# Antibody Fv design against an Ecp2-like domain from Colletotrichum higginsianum

This site mixes exposed aromatic side chains with charged residues and open strand backbone. A binder has to cover the hydrophobic surface while finding partners for the polar groups it buries. The target is an Ecp2 effector protein-like domain-containing protein from Colletotrichum higginsianum, and the sequence shown may be one domain of it.

Target sequence: MEPLWFPDGRAKDECGSSSFIKDTGPNAPTTGRCRVLMEWAKANNGFFKTYNHHHANGRATWLLKTHPSGKNACAFWIKHDATIGYIGNTDVADLIRDSLKRFEMNFSGAWRVRARGETTCNGYAPGRHKASFTWWVDNE

Starting Fv: VH: EVQLQESGAELVRPGTSVKMSCKAAGYTFASRLTGWVKQRPGHGLEWIGDILPAYSDTNYNEKFKGKATLTADTSSSTAYMQLSSLTSEDSALYYCARAFSLFQHFYDYWGQGTLVTVSA VL: DIVMTQSPASLSASVGETVTITCRASENINKYLTWYQQKQGKSPQLLVYNAANLFEGVPSRFSGSGSGTQFSLKINSLQPEDFGSYYCQHVRGELLTFGTGTKLEIK

Computed backbone of the complex, before any changes:
């Protein structure tokens, strides 16, 4: 299922500070593929409107991914605990950039990265307008 | 083949309500935005709102909040718009349209329009 | 709210002429502008998206350009089927806005 994206004339920043946890290994996506996603997010102003993980049968969903699929393919994944969560283009770009900067490693001549973290973003649920996101830079 | 079939013309009295339909075929109705557009002579096209049927998630132009109510029935692949408290300003042609994708919200397929005439 | 103003509001031209119509946004909308054609008595049809990308099946005599607040639709060598109304559209966040419209009539 394709993610719901809304373009805007202005860059969108919906989230606060994030934690970062390294998970880079020999089967992680290549940094080149992940950089494609980062560059898309930098070049395309707007935000993703996302529904909580209960609508995804408790699973994370991808917001951006490279083609073709496979070991080297990179995707940006999320889940959150609100009814609706918003994550902006600058949030996605910054999370991928910082994952690359902090956690890239070389495995047999291929640079790879895998990461996850948690951040609080704008959203909607009964009694609040924030969403607690978990995000990943991971294979597709 | 993608098709959007709107319900027939309506002749109605002021102060009443009308509910029109837009039946979709040839695509996954539940996972695409369906938009509604008003056209009066001399006023061009006006966006009313849209709905994502899978989540019953609606967005409205502020001008039409309280006037229009958007719903959908995923089992019949049909979108609905109800207009309430009708006045002569509501006499118009009303289109439904499909957004191209969840990433790009321009309308690539349009219904034929439902003509609403509000007459005393 | 973003206001989308088209000019001219109406235009007369002959078959074979080249015409340009414009759309002005009240704020910077980057490249996120769409053009539609509506022939008399028909539903609107998509022509151009993201300012300059021709939709599948649209003749190459149509071209779109612009970014920011100023956008144009150019029609080279008008054909009889090109007469009708033209609308621009922008999406900002979860809201859509149509332009004021341009009616293109045969001279």
């Amino acid at each position: 299922m394709e993610p719901l994206w809304f373009p805007d004339g202005r860059a969108k920043d919906e989230c606060g500070s994030s934690s970062f946890i390294k998970d880079t290994g020999p089967n992680a996506p290549t940094t080149g593929r992940c950089r494609v996603l980062m560059e898309w997010a930098k070049a395309n102003n707007g935000f993703f409107k996302t529904y909580n993980h209960h609508h995804a049968n408790g699973r994370a969903t991808w917001l951006l991914k490279t083609h073709p699929s496979g070991k080297n393919a990179c995707a940006f994944w999320i889940k959150h605990d609100a009814t609706i969560g918003y994550i902006g283009n600058t949030d996605v770009a910054d999370l991928i950039r910082d994952s690359l900067k902090r956690f890239e490693m070389n495995f047999s001549g291929a640079w790879r990265v895998r990461a996850r973290g948690e951040t609080t973003c704008n959203g909607y649920a009964p009694g609040r307008h924030k969403a607690s996101f978990t995000w990943w830079v991971d294979n597709e | 083949e993608v098709q959007l079939q709107e319900s027939g013309a309506e002749l109605v009295r002021p102060g009443t309500s009308v509910k029109m339909s837009c039946k979709a075929a040839g695509y996954t109705f539940a996972s695409r935005l369906t938009g509604w557009v008003k056209q009066r002579p001399g006023h061009g096209l006006e966006w009313i709102g849209d709905i994502l049927p899978a989540y019953s998630d609606t967005n409205y132009n502020e001008k039409f909040k309280g006037k229009a109510t958007l719903t959908a029935d995923t089992s019949s692949s049909t979108a609905y718009m109800q207009l309430s408290s009708l006045t002569s300003e509501d006499s118009a042609l009303y289109y439904c349209a499909r957004a191209f994708s969840l990433f790009q919200h321009f309308y690539d397929y349009w219904g034929q329009g439902t003509l609403v005439t509000v007459s005393a | 709210d973003i206001v989308m103003t088209q000019s001219p509001a109406s235009l007369s031209a002959s078959v074979g002429e080249t015409v340009t119509i414009t759309c002005r946004a009240s704020e910077n909308i980057n490249k996120y502008l769409t053009w539609y054609q509506q022939k008399q008595g028909k539903s609107p049809q998509l022509l151009v998206y993201n300012a300059a990308n021709l939709f599948e099946g649209v003749p190459s005599r149509f071209s779109g350009s612009g970014s920011g607040t100023q956008f144009s639709l150019k029609i080279n060598s008008l054909q009889p089927e090109d007469f009708g109304s033209y609308y621009c559209q922008h999406v900002r966040g979860e809201l859509l806005t149509f332009g004021t419209g341009t009616k293109l009539e045969i001279k």

All structures and binding outcomes here are computed predictions, not measurements. Binder residues carry H: (heavy chain) or L: (light chain), and unprefixed residues belong to the target. Numbering runs sequentially along each chain, without an antibody scheme. Each round modifies the current lead, initially the starting Fv, and is compared with it.

Round 1. H:H105Y replaces a CDR-H3 histidine that hydrogen bonds to the W5 backbone and packs against F6. Taken on its own, the substitution is predicted to disfavor binding strongly, and it is dropped. The variant cannot be placed reliably on the target, so its contacts are unknown. Tyrosine is longer and lacks the ring nitrogens, and probably cannot fit the same space or make the same bond.

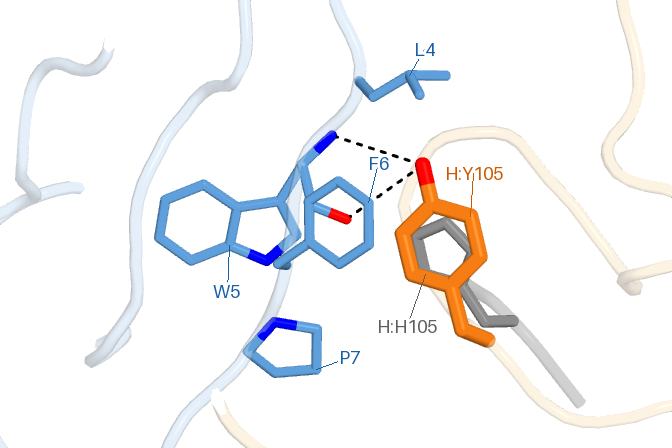
H:H105Y beside target L4, W5, F6 and P7, with the old side chain in gray, the new one in orange and target residues in blue. Throughout, dashed lines are the polar contacts of just the one model drawn; a bond that most other predictions lack is treated as absent in the text.

Round 2. H:S101G/L:N30G removes a CDR-H3 side chain that grazes E2 and a CDR-L1 side chain that grazes G9 and N45. The modelled binder likely binds as before, and the lead stays. H:L33 gains contact with F6 and H:Y55 with H53, while H:L102 loses L4 and its backbone bond to W5, and H:F103 loses P3. These shifts may offset each other.

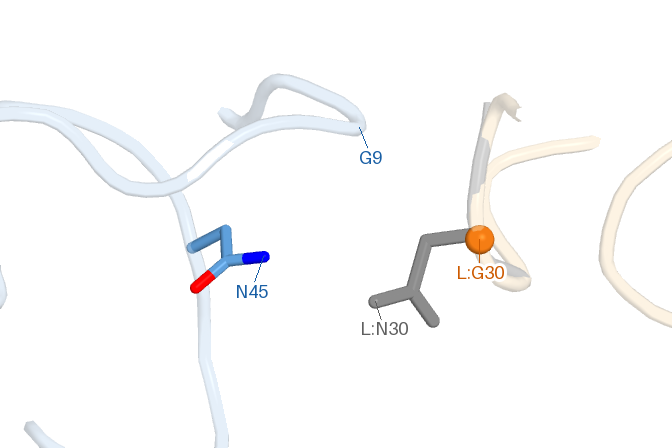
L:N30G with target G9 and N45.

Round 3. H:L102N/L:E94F changes both CDR3 loops. The leucine lies against E2, P3 and L4 and pairs its backbone with W5. The glutamate lies against F6, F47 and K49, forming a salt bridge with the lysine. The predicted outcome is a gain of affinity, and this variant becomes the current lead. H:N102 keeps L4 and the W5 pairing and adds a hydrogen bond to the E2 backbone. L:F94 gives up the salt bridge but extends its packing to Y86. This round alone cannot divide the credit.

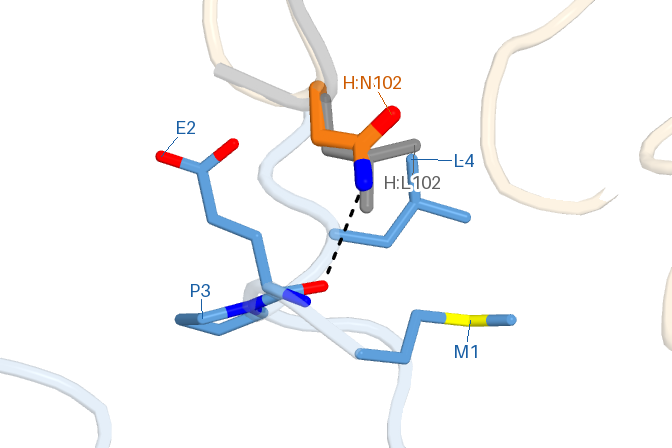
H:L102N with target M1, E2, P3 and L4.

Round 4. L:N28G strips a CDR-L1 side chain that only brushes G9. The modelled interface is plausibly as stable as before, and the substitution is not kept. The glycine still brushes G9, and a salt bridge between L:R92 and D8 disappears. Neither that bridge nor the asparagine seems to contribute much.

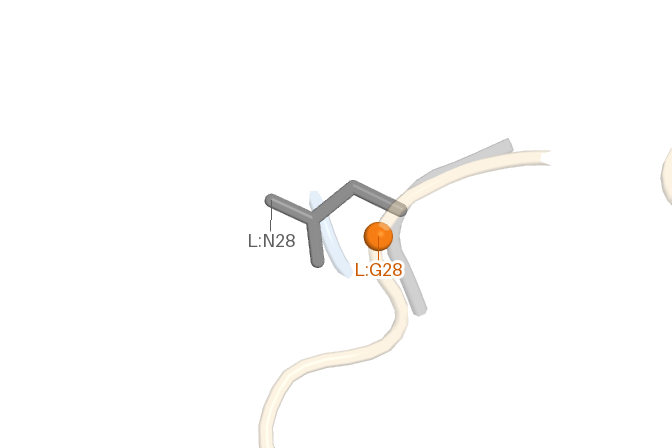
L:N28G, with no target residue near enough to be drawn.

Round 5. L:F94E reverts the CDR-L3 phenylalanine that rests on F6, F47, K49 and Y86. One would expect this variant to bind more tightly than the current lead, which it replaces. Glutamate keeps F6, F47 and K49 and restores the salt bridge, while Y86 contact and a bond from L:Y32 to the N45 backbone are lost. A flexible chain may suit this spot better than a rigid ring. The lead now differs from the start only by H:L102N, which points to that substitution as the source of the round 3 gain, probably because an amide suits exposed backbone.

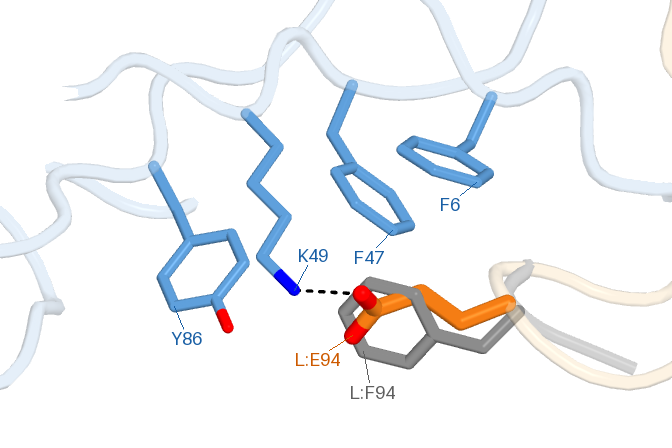
L:F94E with target F6, F47, K49 and Y86.

Round 6. H:S31D/H:N102S/L:Y32T alters a CDR-H1 serine with no stable target contact, the asparagine bonded to the E2 backbone, and a CDR-L1 tyrosine lying on P7 and D8. The predicted effect on binding is a reduction, and the set is discarded. H:D31 reaches M1, and L:T32 retains only P7. H:S102 keeps L4 and the W5 pairing but bonds to E2 itself in place of its backbone. Serine may be a poorer match there than asparagine, though no substitution is isolated.

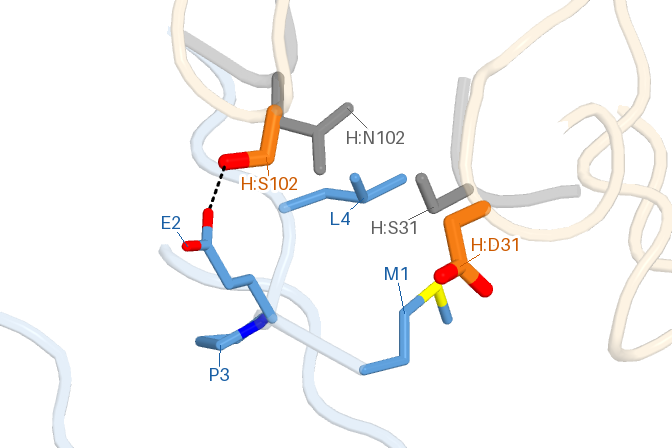
H:N102S and H:S31D with target M1, E2, P3 and L4.

Round 7. H:Y55R/H:D57N changes CDR-H2, where the tyrosine covers Y51 and H53 and the aspartate forms a salt bridge with K49 and a hydrogen bond to Y51. In the model the pair appears to disfavor binding, so the lead stands. H:R55 keeps both neighbors and adds M1, H:N57 hydrogen bonds to K49 and Y51, and H:L52 loses Y51. The likely cost is electrostatic, since the loop loses an acid and gains a base near a target lysine.

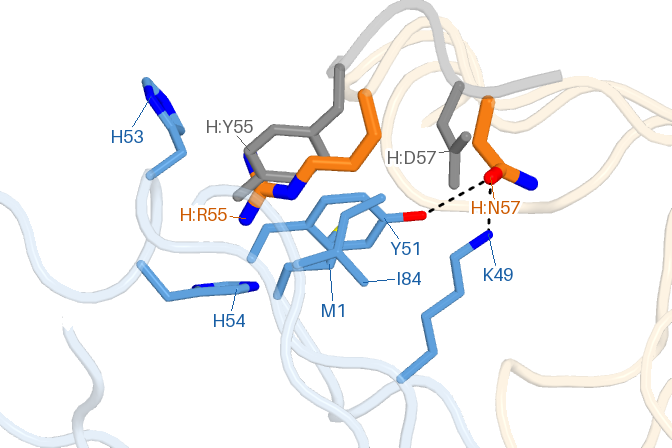
H:Y55R and H:D57N with target M1, K49, Y51, H53, H54 and I84.

Round 8. H:S31D/H:S56G/H:A99H changes one residue in each heavy-chain CDR, none in steady contact with the target. The modelled binder likely binds tighter, and all three enter the current lead. H:D31 packs against M1, while H:G56 and H:H99 make no lasting contact. Packing on D8 passes from L:Y32 to L:R92. The contacts explain little, and H:S31D also appears in round 6, so a change in loop shape is possible but unproven.

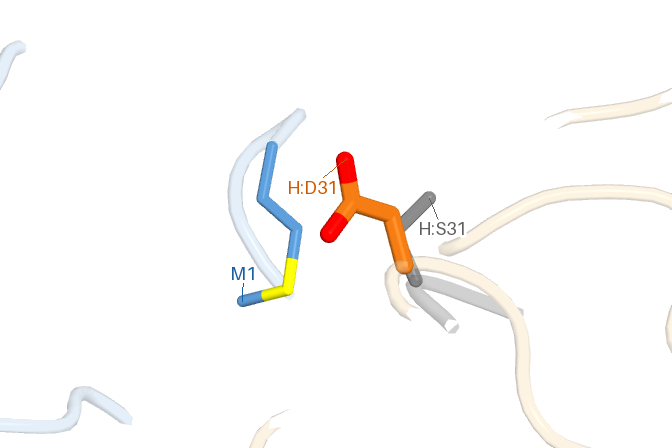
H:S31D with target M1.

Round 9. H:L33F/L:E94D enlarges a CDR-H1 leucine that touches F6 and shortens the glutamate that spans F6, F47 and K49. A large loss of affinity is predicted, and the pair is rejected. L:D94 touches only F6, with no salt bridge, and H:F33 touches L4 and F6. CDR-H2 also shifts, with H:L52 leaving M1 and Y51 for L4 and H:Y55 reaching H54. Crowding by the new ring, a carboxylate stranded short of K49, or both could be responsible.

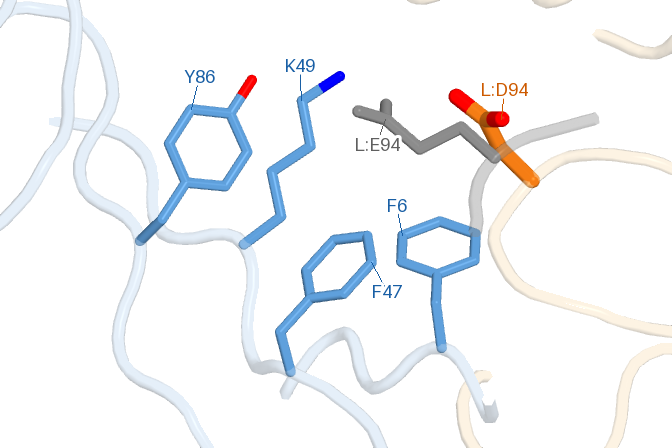
L:E94D with target F6, F47, K49 and Y86.

Round 10. H:L52R/H:Y55L/L:N30L replaces a CDR-H2 leucine on M1 and Y51, the tyrosine that covers M1, Y51 and H53 and bonds to H53, and the asparagine near G9. The modelled interface is plausibly just as stable, and the lead is unchanged. H:R52 packs on M1 and L4 and bonds to the E2 backbone, which H:N102 releases. H:L55 keeps M1 and Y51, L:L30 settles on G9, and H:N59 bonds to K49. These gains may balance the lost H53 contact and the packing lost by H:D31 and H:L33.

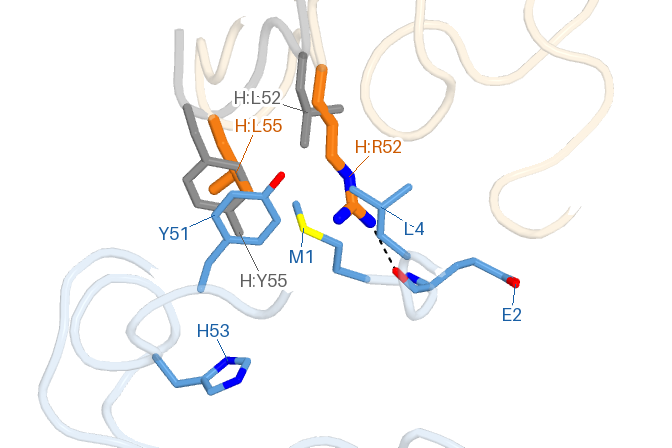
H:L52R and H:Y55L with target M1, E2, L4, Y51 and H53.

Round 11. H:Y55E/H:N59Y/L:E94G changes that same tyrosine, a CDR-H2 asparagine at the fringe of K49, and the glutamate paired with K49. One would expect the variant to bind about as tightly as the current lead, and it is not adopted. H:E55 keeps Y51 and the H53 bond, while L:G94 only skims F6. H:Y59 packs on F6 and bonds to K49, so it may stand in for the missing glutamate.

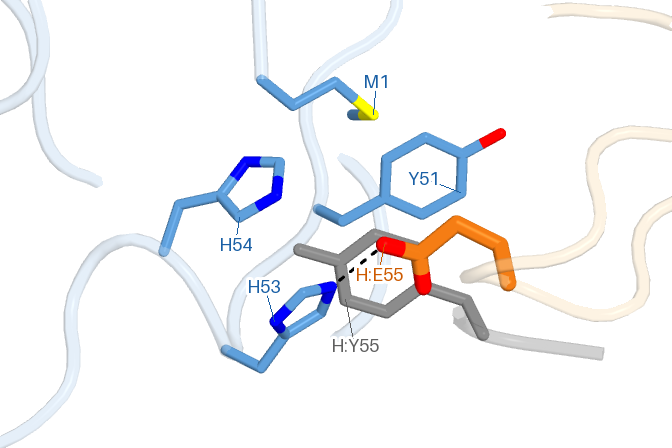
H:Y55E with target M1, Y51, H53 and H54.

Round 12. H:L52W places an indole where leucine contacts M1 and Y51. Its predicted effect on binding is a reduction, and leucine stays. The tryptophan touches M1, L4 and H54, but it and H:Y55 both lose Y51. H:L33 moves from F6 to L4, and H:D57 loses its K49 salt bridge while gaining a bond to H53. The rigid bulk seems to displace its neighbors, which the flexible arginine of round 10 may avoid.

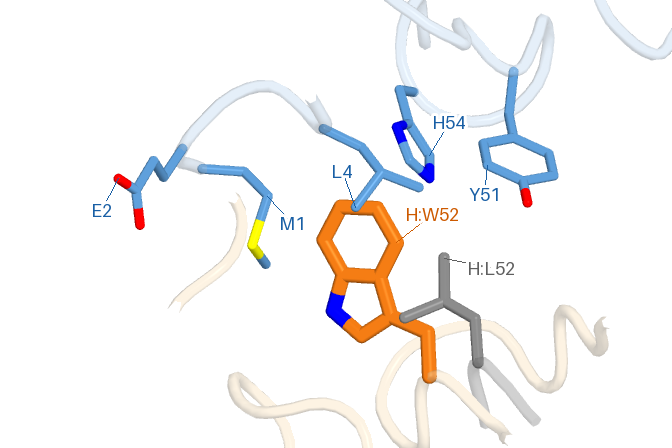
H:L52W with target M1, E2, L4, Y51 and H54.

Round 13. L:N30T/L:Y32N/L:V91L changes the asparagine near G9, the tyrosine on P7 and a CDR-L3 valine that grazes P7. Together they appear binding-neutral in the model and are not carried forward. All three new residues make only glancing contacts along F6 to G9, and L:G93 loses its backbone bond to P7. This edge of the interface seems forgiving.

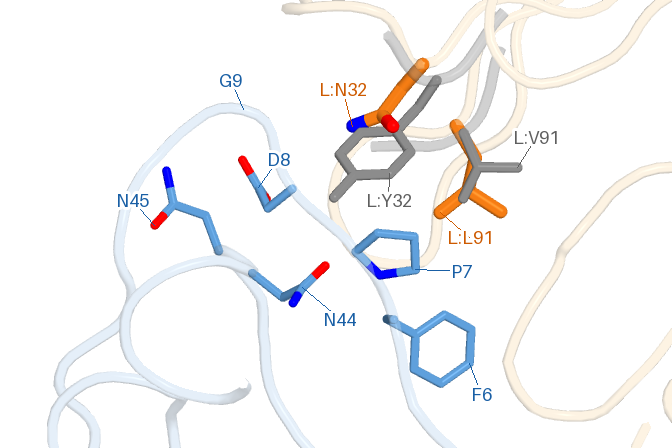
L:Y32N and L:V91L with target F6, P7, D8, G9, N44 and N45.

Round 14. L:Y32F removes the hydroxyl from the ring lying on P7. The modelled binder likely binds as before, and tyrosine is retained. Phenylalanine keeps P7 and also touches W5, suggesting that the hydroxyl is dispensable and the extra packing worth little.

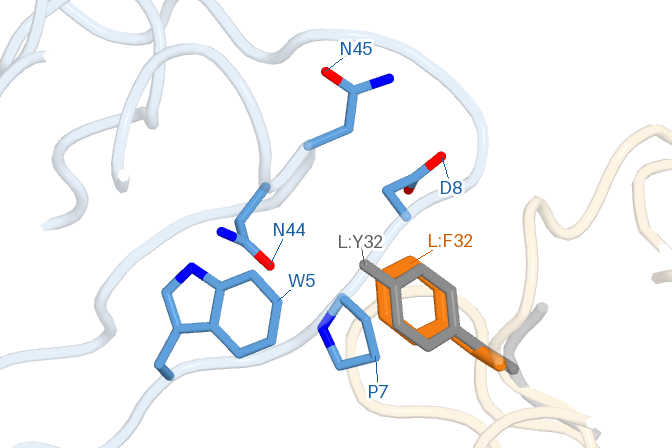
L:Y32F with target W5, P7, D8, N44 and N45.

Round 15. H:N59I/L:R92Q/L:G93N replaces the asparagine near K49, a CDR-L3 arginine that rests on D8 close to the like-charged R10, and the glycine bonded to the P7 backbone. No change in affinity is predicted, and the lead stays. H:I59 remains marginal, L:Q92 keeps D8 and bonds to the G9 backbone, and L:N93 loses the P7 bond. Relief of charge repulsion may offset that loss, or both may be minor.

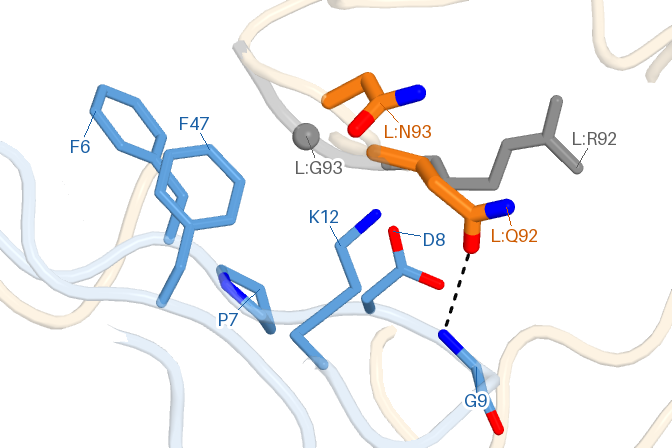
L:R92Q and L:G93N with target F6, P7, D8, G9, K12 and F47.

Round 16. L:E94M puts an uncharged chain of similar length in place of the glutamate that packs on F6, F47 and K49 and pairs with the lysine. The modelled interface is plausibly as stable as before, and glutamate is kept. Methionine preserves the packing without the salt bridge, so reach and flexibility seem to matter more here than charge.

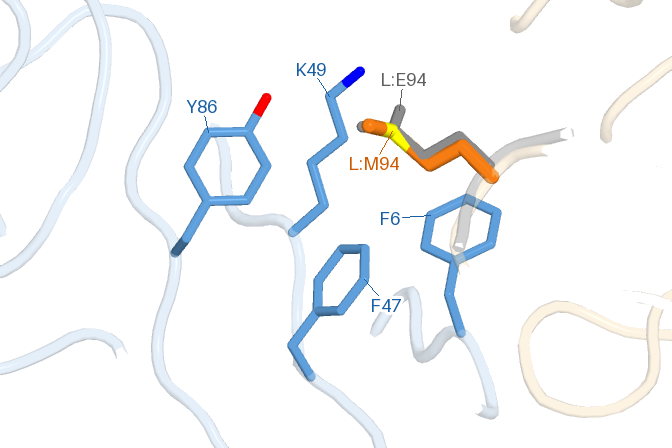
L:E94M with target F6, F47, K49 and Y86.

The best design overall is the round 8 lead, which carries H:S31D/H:S56G/H:A99H/H:L102N and the original light chain. It is predicted to bind far better than the start, with a confidently modelled interface.

Final Fv: VH: EVQLQESGAELVRPGTSVKMSCKAAGYTFADRLTGWVKQRPGHGLEWIGDILPAYGDTNYNEKFKGKATLTADTSSSTAYMQLSSLTSEDSALYYCARHFSNFQHFYDYWGQGTLVTVSA VL: DIVMTQSPASLSASVGETVTITCRASENINKYLTWYQQKQGKSPQLLVYNAANLFEGVPSRFSGSGSGTQFSLKINSLQPEDFGSYYCQHVRGELLTFGTGTKLEIK

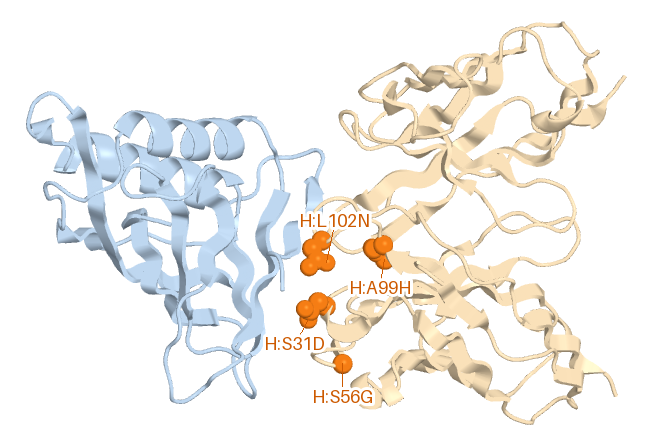
The final complex, with the target in pale blue, the binder in pale orange and side chains that differ from the start as orange spheres.

The predictions favor a CDR-H3 that follows the target's N-terminal segment. Asparagine at H:102 bonds to the E2 backbone, and histidine at H:105 bonds to the W5 backbone and packs on F6. Between them, H:F103 covers P3, W5, W40 and F48, although no round tests an alternative to it. H:D31, H:G56 and H:H99 are favored as a set.

Around F6, K49 and Y51, the predictions favor leucine at H:33 and H:52, an acid at H:57, and a long, flexible side chain such as glutamate or methionine at L:94. Glycine at L:94 is tolerated in a combination that includes H:Y59. H:55 accepts leucine or glutamate in the combinations tried, and the light-chain edge along P7 to G9 accepts varied side chains. They disfavor tyrosine at H:105, tryptophan at H:52, phenylalanine at L:94, the H:L33F/L:E94D pair, and a more positive CDR-H2 that gives up the H:D57 salt bridge to K49.